The target was arsenate reductase from Fulvivirga.

Target sequence: MMVKDNEILFIYNPTSIKDREALAYANSLKHYKVKEYDVTKQVPTKRQLAELSEKLGVGIHSLVNHKSETYIEKYQHADLDRDDLLKAIVKSPSIIKTPIAEFKNTAEFVDSTYEFIKKDMKNK

Starting minibinder: MSREEEIREARRELRRLQREALRDFDRAMARLKEDYERALDGGGPTPEEEAELERQMEEIRRSVNRANREEDRILDRLRRLYA

This is the structural model for those sequences.
């Protein structure tokens, strides 16, 4: 995923209230151009997921939201290795742990919308 | 109620919760954004206006947290039903 210096690629699931809250606040940021990536409409490739995990500094297993409905239904009892996890995410992108803010060289999970916004207000 | 019926009911409840919470969030967020823009048009938020905007943001956060807790309750029920 190509992200420029003044851009944030905001990777989210529109069925998640947390993700919608975070996206709304991200779109209020004045010094970044926010590009929306709806994981339910644009299926990430295995290469894209691997690059994202590298930017986040985590393994592929940390890209999975183990509380998601689809994970619970289909994968909670499976012992999936890295390649199988990549296949599962591509097949069921709703299991991706979202939201993720991706910058040119780094990425971070957005765990608290309030803290994300407070950081931006401070750094204006 | 059969297991399959309980799953269907829990899924319907989940979808309804998600839709309602999103509508409530969108309305509250639109109001917050309007108030913020009005303060900027007036020369920027005063300390009093900034405090009020922060209270509104915190209220939205608390409302979203409540919805997330309800969502978690339904998902936990689904986890048990799928076990």
């Amino acid at each position: 995923m190509m992200v420029k210096d003044n851009e944030i690629l905001f990777i989210y699931n529109p069925t998640s209230i947390k993700d919608r809250e975070a996206l709304a606040y991200a779109n209020s940021l004045k010094h970044y151009k926010v590009k929306e990536y709806d994981v339910t409409k644009q299926v990430p490739t295995k290469r894209q997921l691997a690059e994202l995990s590298e930017k986040l500094g985590v393994g592929i297993h940390s890209l999975v939201n183990h509380k998601s409905e689809t994970y619970i239904e289909k994968y909670q009892h499976a012992d999936l290795d890295r390649d199988d996890l990549l296949k599962a995410i591509v097949k069921s992108p709703s299991i991706i742990k979202t939201p993720i803010a991706e910058f040119k060289n780094t990425a971070e999970f957005v765990d608290s919308t309030y803290e994300f916004i407070k950081k931006d207000m401070k750094n204006k | 109620m059969s297991r399959e019926e309980e799953i269907r009911e829990a899924r319907r409840e989940l979808r309804r919760l998600q839709r309602e919470a999103l509508r409530d969030f969108d309305r509250a967020m639109a109001r917050l954004k309007e108030d913020y823009e009005r303060a900027l048009d007036g020369g920027g938020p005063t300390p009093e206006e900034e405090a009020e905007l922060e209270r509104q943001m915190e209220e939205i956060r608390r409302s979203v947290n409540r919805a997330n807790r309800e969502e978690d309750r339904i998902l936990d029920r689904l986890r048990r039903l799928y076990a």

All structures and outcomes here were predicted by computer, and none was measured.

## Round 1

The binder received leucine in place of Tyr36, arginine in place of Glu54 and proline in place of Leu78. Only Leu78 had touched the target, grazing its Glu69 and Ile72. The variant was a poorer predicted binder and could not be placed reliably. Proline may have disrupted the second helix.

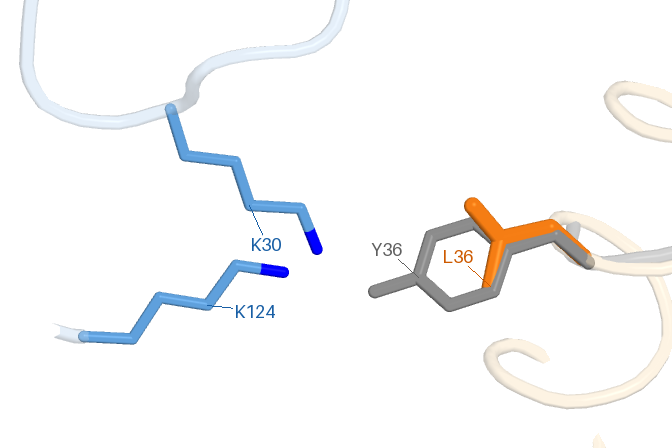
Leucine in place of Tyr36 near target Lys30 and Lys124, overlaid on the earlier pose, with the old side chain gray, the new one orange and target residues blue. Here and below, any dashes link polar atoms that lie close in one sampled model; the text counts only contacts that most of the models share.

## Round 2

The starting sequence, still the working design, took glutamine in place of both Leu22, which rested against target Arg20, and Glu58, which had no stable contact. The pair was predicted to be harmful, leaving the binding position uncertain. Arginine's stem is nonpolar and may suit leucine better.

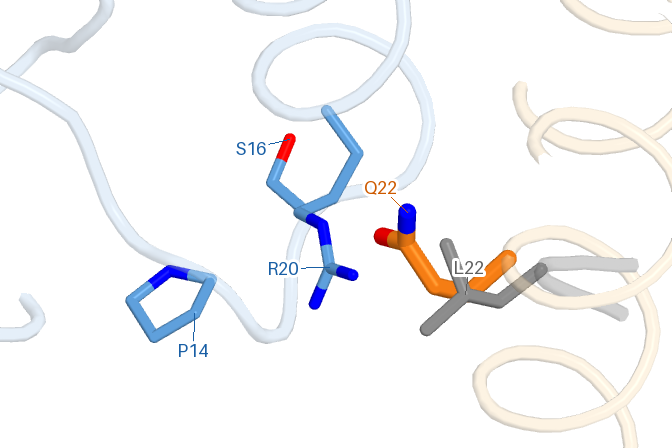
Glutamine in place of Leu22, overlaid on the earlier pose, near target Pro14, Ser16 and Arg20.

## Round 3

Lysine went in place of Phe25, phenylalanine in place of Glu58 and arginine in place of Tyr82. Phe25 had lain against target Arg20 and Glu21, and Tyr82 against target Ile72 and Glu73. A poorer predicted binder resulted, with no dependable placement. Trading two contacting rings for charges may have cost nonpolar packing.

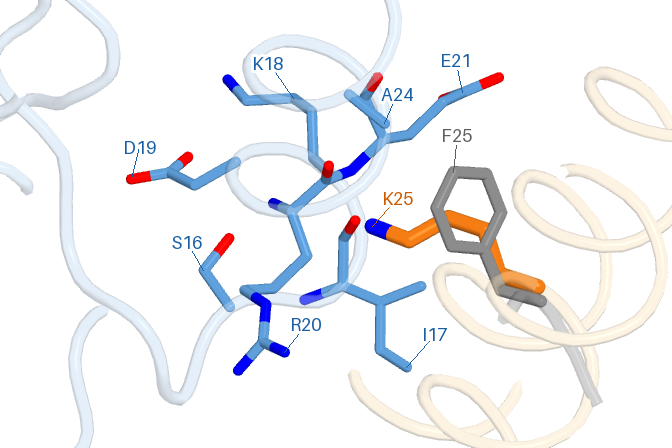
Lysine in place of Phe25, overlaid on the earlier pose, near target Ile17, Arg20, Glu21 and Ala24.

## Round 4

Glutamine in place of Leu22, the neighbour of target Arg20, returned alongside alanine in place of the binder's noncontacting Glu20. These mutations were predicted to be harmful, and the complex was uncertain. Two setbacks sharing Gln22 cast suspicion on it, although it was never tested alone.

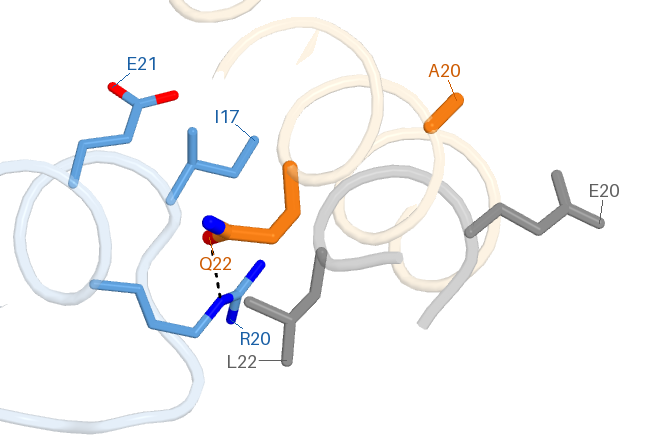
Glutamine in place of Leu22 and alanine in place of Glu20, with target Ile17, Arg20 and Glu21.

## Round 5

This round put asparagine in place of Arg11, which formed salt bridges with target Glu69 and Glu73, and tryptophan in place of Arg79, which touched target Ile72. The variant was a poorer predicted binder, lacking a clear placement. Asparagine's weak helix preference or tryptophan's bulk could have been responsible.

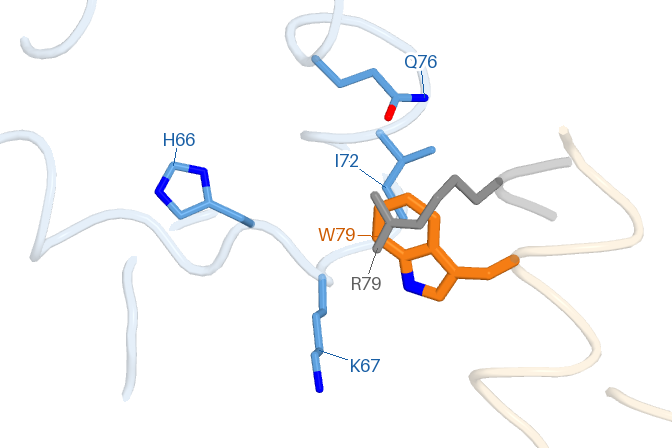
Tryptophan in place of Arg79, with target His66, Lys67, Ile72 and Gln76.

## Round 6

Leucine went in place of both Phe25, which lay against target Arg20 and Glu21, and Met57, which brushed target Tyr25. The result was a far better predicted binder and became the working design. Leu25 kept both contacts, while Leu57 settled against the target's tyrosine. Leucine probably fitted these surfaces more snugly, though the credit could not be divided.

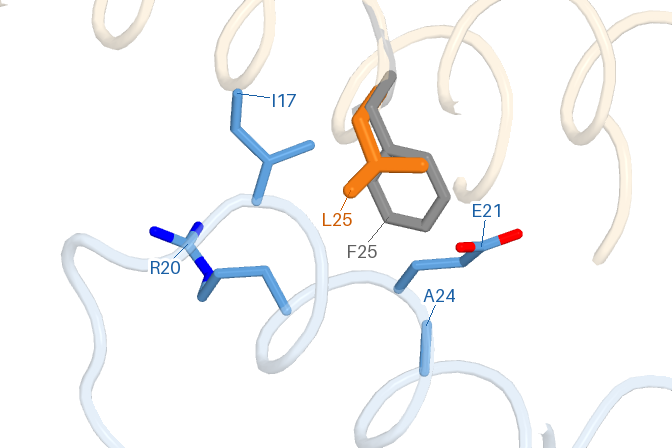
Leucine in place of Phe25, with target Ile17, Arg20, Glu21 and Ala24.

## Round 7

Next came tryptophan in place of Leu25, beside target Arg20 and Glu21, and arginine in place of Glu71, which skimmed target Ile17. Together they were predicted to be very harmful. No reliable complex emerged, perhaps because the double ring overfilled leucine's space.

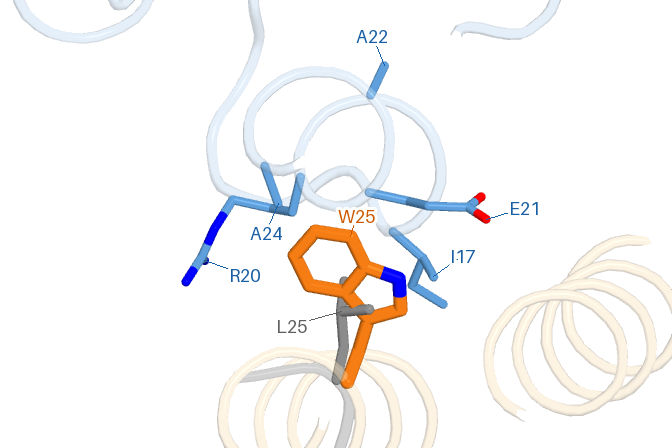
Tryptophan in place of Leu25, overlaid on the earlier pose, near target Ile17, Arg20, Glu21 and Ala24.

## Round 8

The working design took aspartate in place of Glu58, which grazed target Tyr114, and serine in place of Leu75, which leaned on target Glu69. It became a much poorer predicted binder, with an uncertain position. Serine offers little nonpolar surface, and both newcomers favor helices less than the residues they replaced.

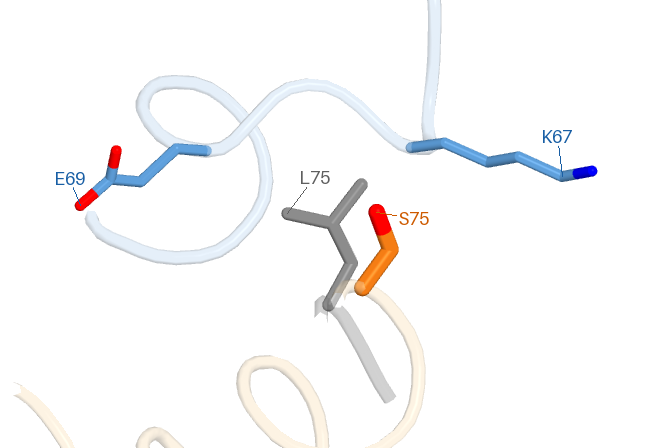
Serine in place of Leu75, with target Lys67 and Glu69.

## Round 9

Tyrosine went in place of Leu53, alanine in place of Glu54 and glycine in place of Glu71. The old residues had respectively touched target Met121, formed a salt bridge with target Lys118 and brushed target Ile17. The combination was predicted to be harmful. None of the replacements held a stable contact, so lost packing and charge pairing probably contributed.

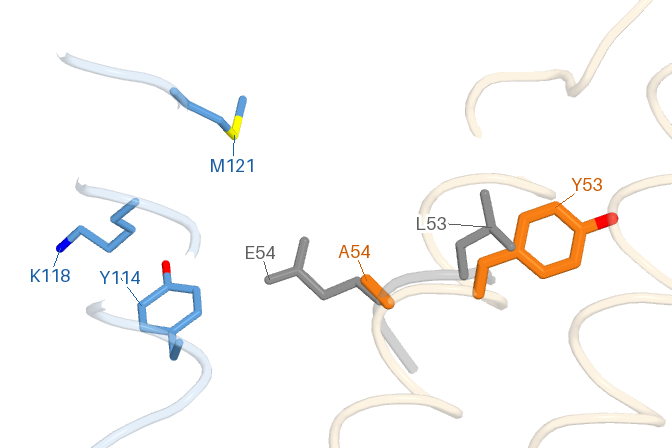
Alanine in place of Glu54 and tyrosine in place of Leu53, with target Tyr114, Lys118 and Met121.

## Round 10

The mutations were aspartate in place of Val64, which sat against target Ile17 and Glu21, and serine in place of Arg79, next to target Ile72. They gave a far poorer predicted binder that could not be positioned reliably. Aspartate plausibly set a negative charge against the target's glutamate.

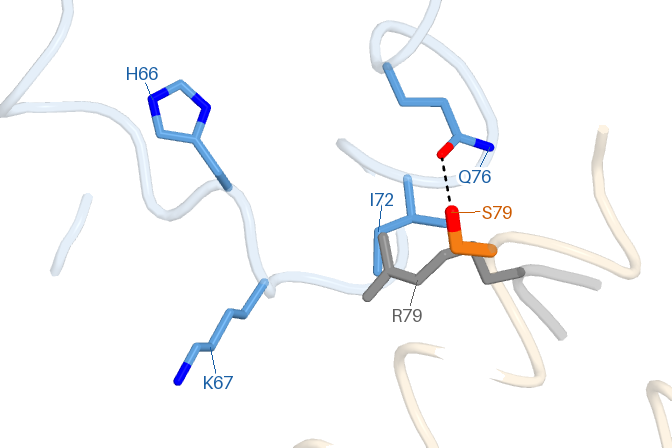
Serine in place of Arg79, with target His66, Lys67, Ile72 and Gln76.

## Round 11

Tyrosine in place of Leu25, which met target Arg20 and Glu21, accompanied leucine in place of Ala83, which lightly touched target Gln76 and His77. The pair was predicted to be strongly harmful, and the complex was unresolved. As in round 7, a ring at position 25 may have been too large.

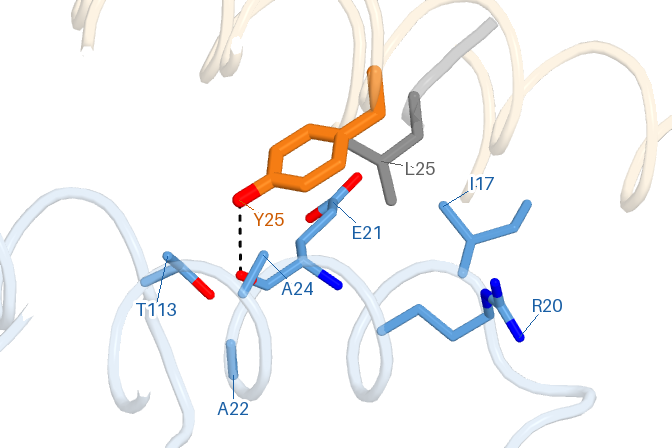
Tyrosine in place of Leu25, with target Ile17, Arg20, Glu21 and Ala24.

## Round 12

Histidine went in place of Met29, which lay across target Ala24 and Tyr25, and leucine in place of Ala67, which grazed target Ile17. This variant was a much poorer predicted binder, without a trustworthy placement. Histidine may have matched the nonpolar patch badly, or leucine may have crowded the interface.

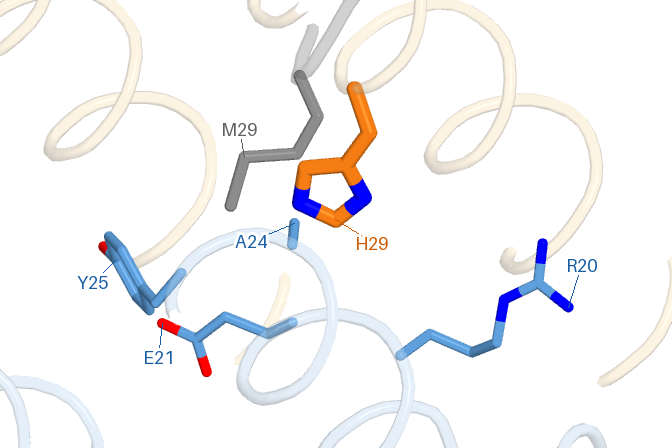
Histidine in place of Met29, with target Arg20, Glu21, Ala24 and Tyr25.

## Round 13

Phenylalanine went in place of both Leu25, beside target Arg20 and Glu21, and Leu57, beside target Tyr25. They came with glycine in place of Asp26, the salt-bridge partner of target Arg20. The trio was predicted to be very harmful. No clear binding position remained, and added bulk, the lost bridge or a looser helix could each explain that.

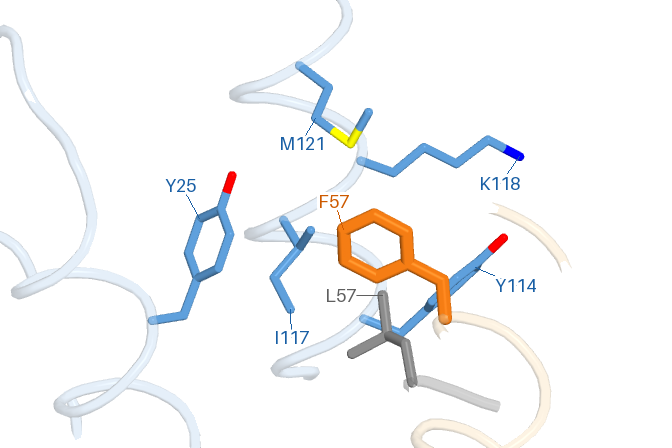
Phenylalanine in place of Leu57, with target Tyr25, Tyr114, Ile117, Lys118 and Met121.

## Round 14

This round put valine in place of both Leu14 and Leu57, and methionine in place of Tyr82. On the target, these had contacted Glu69, Tyr25, and Ile72 with Glu73, respectively. The outcome was a far poorer predicted binder of uncertain placement. Valine, shorter and less suited to helices, may have left gaps.

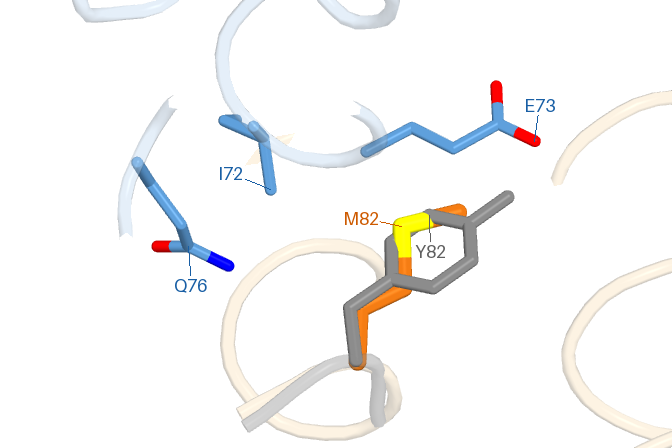
Methionine in place of Tyr82, with target Ile72, Glu73 and Gln76.

## Round 15

Arginine went in place of Gln18, histidine in place of Arg61 and alanine in place of Arg79. The old residues had respectively grazed target Ile17 and rested against target Tyr114 and Ile72. The set was predicted to be helpful and joined the working design.

Arg18 lay against target Ile17 and formed a salt bridge with target Glu69, while the binder's Arg15 lost its own. His61 kept the tyrosine contact and added a hydrogen bond to target Glu21, and Ala79 still touched the isoleucine. Residues that combined packing with polar bonding probably helped.

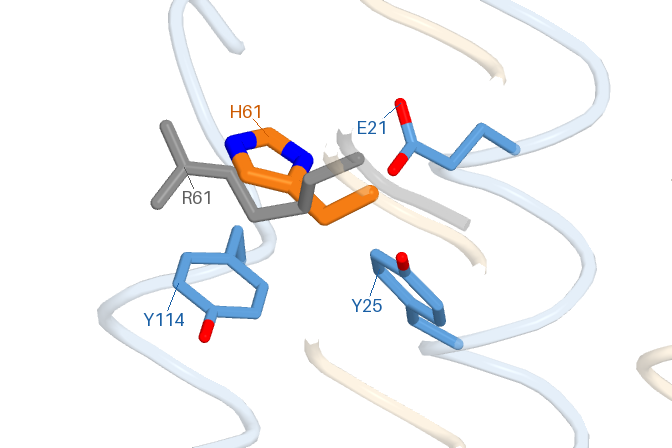
Histidine in place of Arg61, with target Glu21, Tyr25 and Tyr114.

## Round 16

The binder took leucine in place of Arg11, then bridged to target Glu69, plus glycine in place of Pro47 and leucine in place of Glu50, neither of which had a stable contact. A better predicted binder emerged and became the working design.

Leu11 and Leu14 now nestled against target Glu69, and Leu50 reached target Met121 and Lys122. Gly47 made no stable contact, and Ala79 lost its hold on target Ile72. The extra nonpolar packing likely outweighed the lost salt bridge.

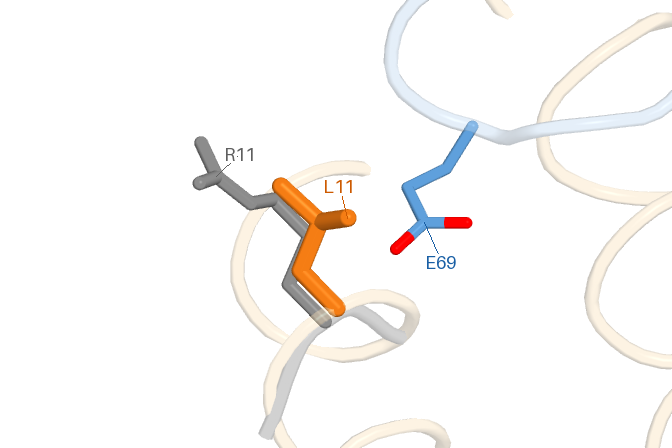
Leucine in place of Arg11, with target Glu69.

## Round 17

Tyrosine went in place of Arg18, glycine in place of Ala21 and arginine in place of Glu58. Arg18 and Ala21 had touched target Ile17, Arg18 also bridged to target Glu69, and Glu58 skimmed target Tyr114. The mutations were predicted to be severely harmful. The complex became uncertain, plausibly through loss of the bridge and weakening of the first helix.

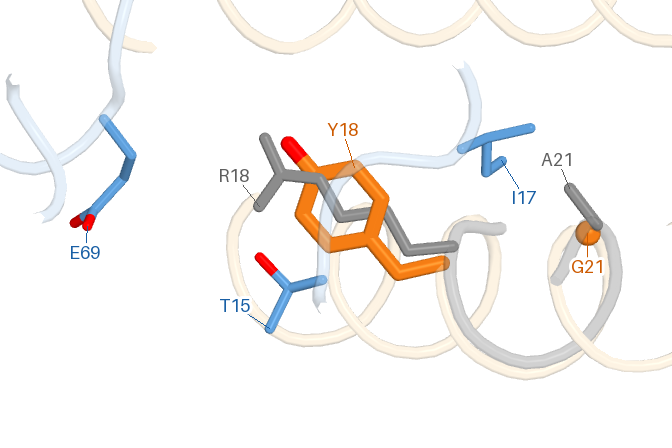
Tyrosine in place of Arg18 and glycine in place of Ala21, with target Thr15, Ile17 and Glu69.

## What the predictions favored

The best design came from round 16 and carried the mutations of rounds 6, 15 and 16. It was a far better predicted binder than the start, with a confidently modelled interface.

Final sequence: MSREEEIREALRELRRLRREALRDLDRAMARLKEDYERALDGGGPTGEELAELERQLEEIHRSVNRANREEDRILDRLARLYA

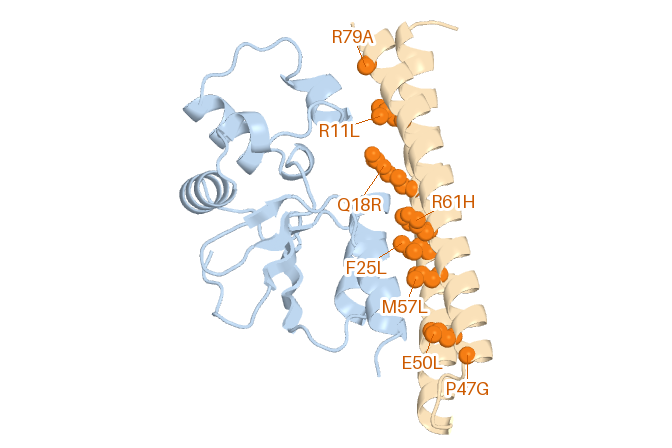
The final complex, with the target pale blue, the binder pale orange and side chains that differ from the start as orange spheres.

The predictions favored medium-sized nonpolar side chains, especially leucine, even against the stems of charged target residues. Binder Ala21, Leu22, Leu25, Met29 and Val64 covered the target's stretch from Ile17 to Tyr25. Binder Leu50, Leu53 and Leu57 met the helix running from target Tyr114 to Lys122. Binder Leu11, Leu14 and Leu75 surrounded target Glu69, while the ring of Tyr82 covered target Ile72 and Glu73.

Polar partners completed the favored design: binder Arg18 for target Glu69, Asp26 for target Arg20, Glu54 for target Lys122, His61 for target Glu21 and Tyr36 for target Lys30.

The predictions argued against rings at binder position 25, phenylalanine or valine at 57, polar replacements at 22, 29, 64 and 75, and proline or glycine at helical contact positions. Because mutations always came in groups, each single-position preference remained an inference.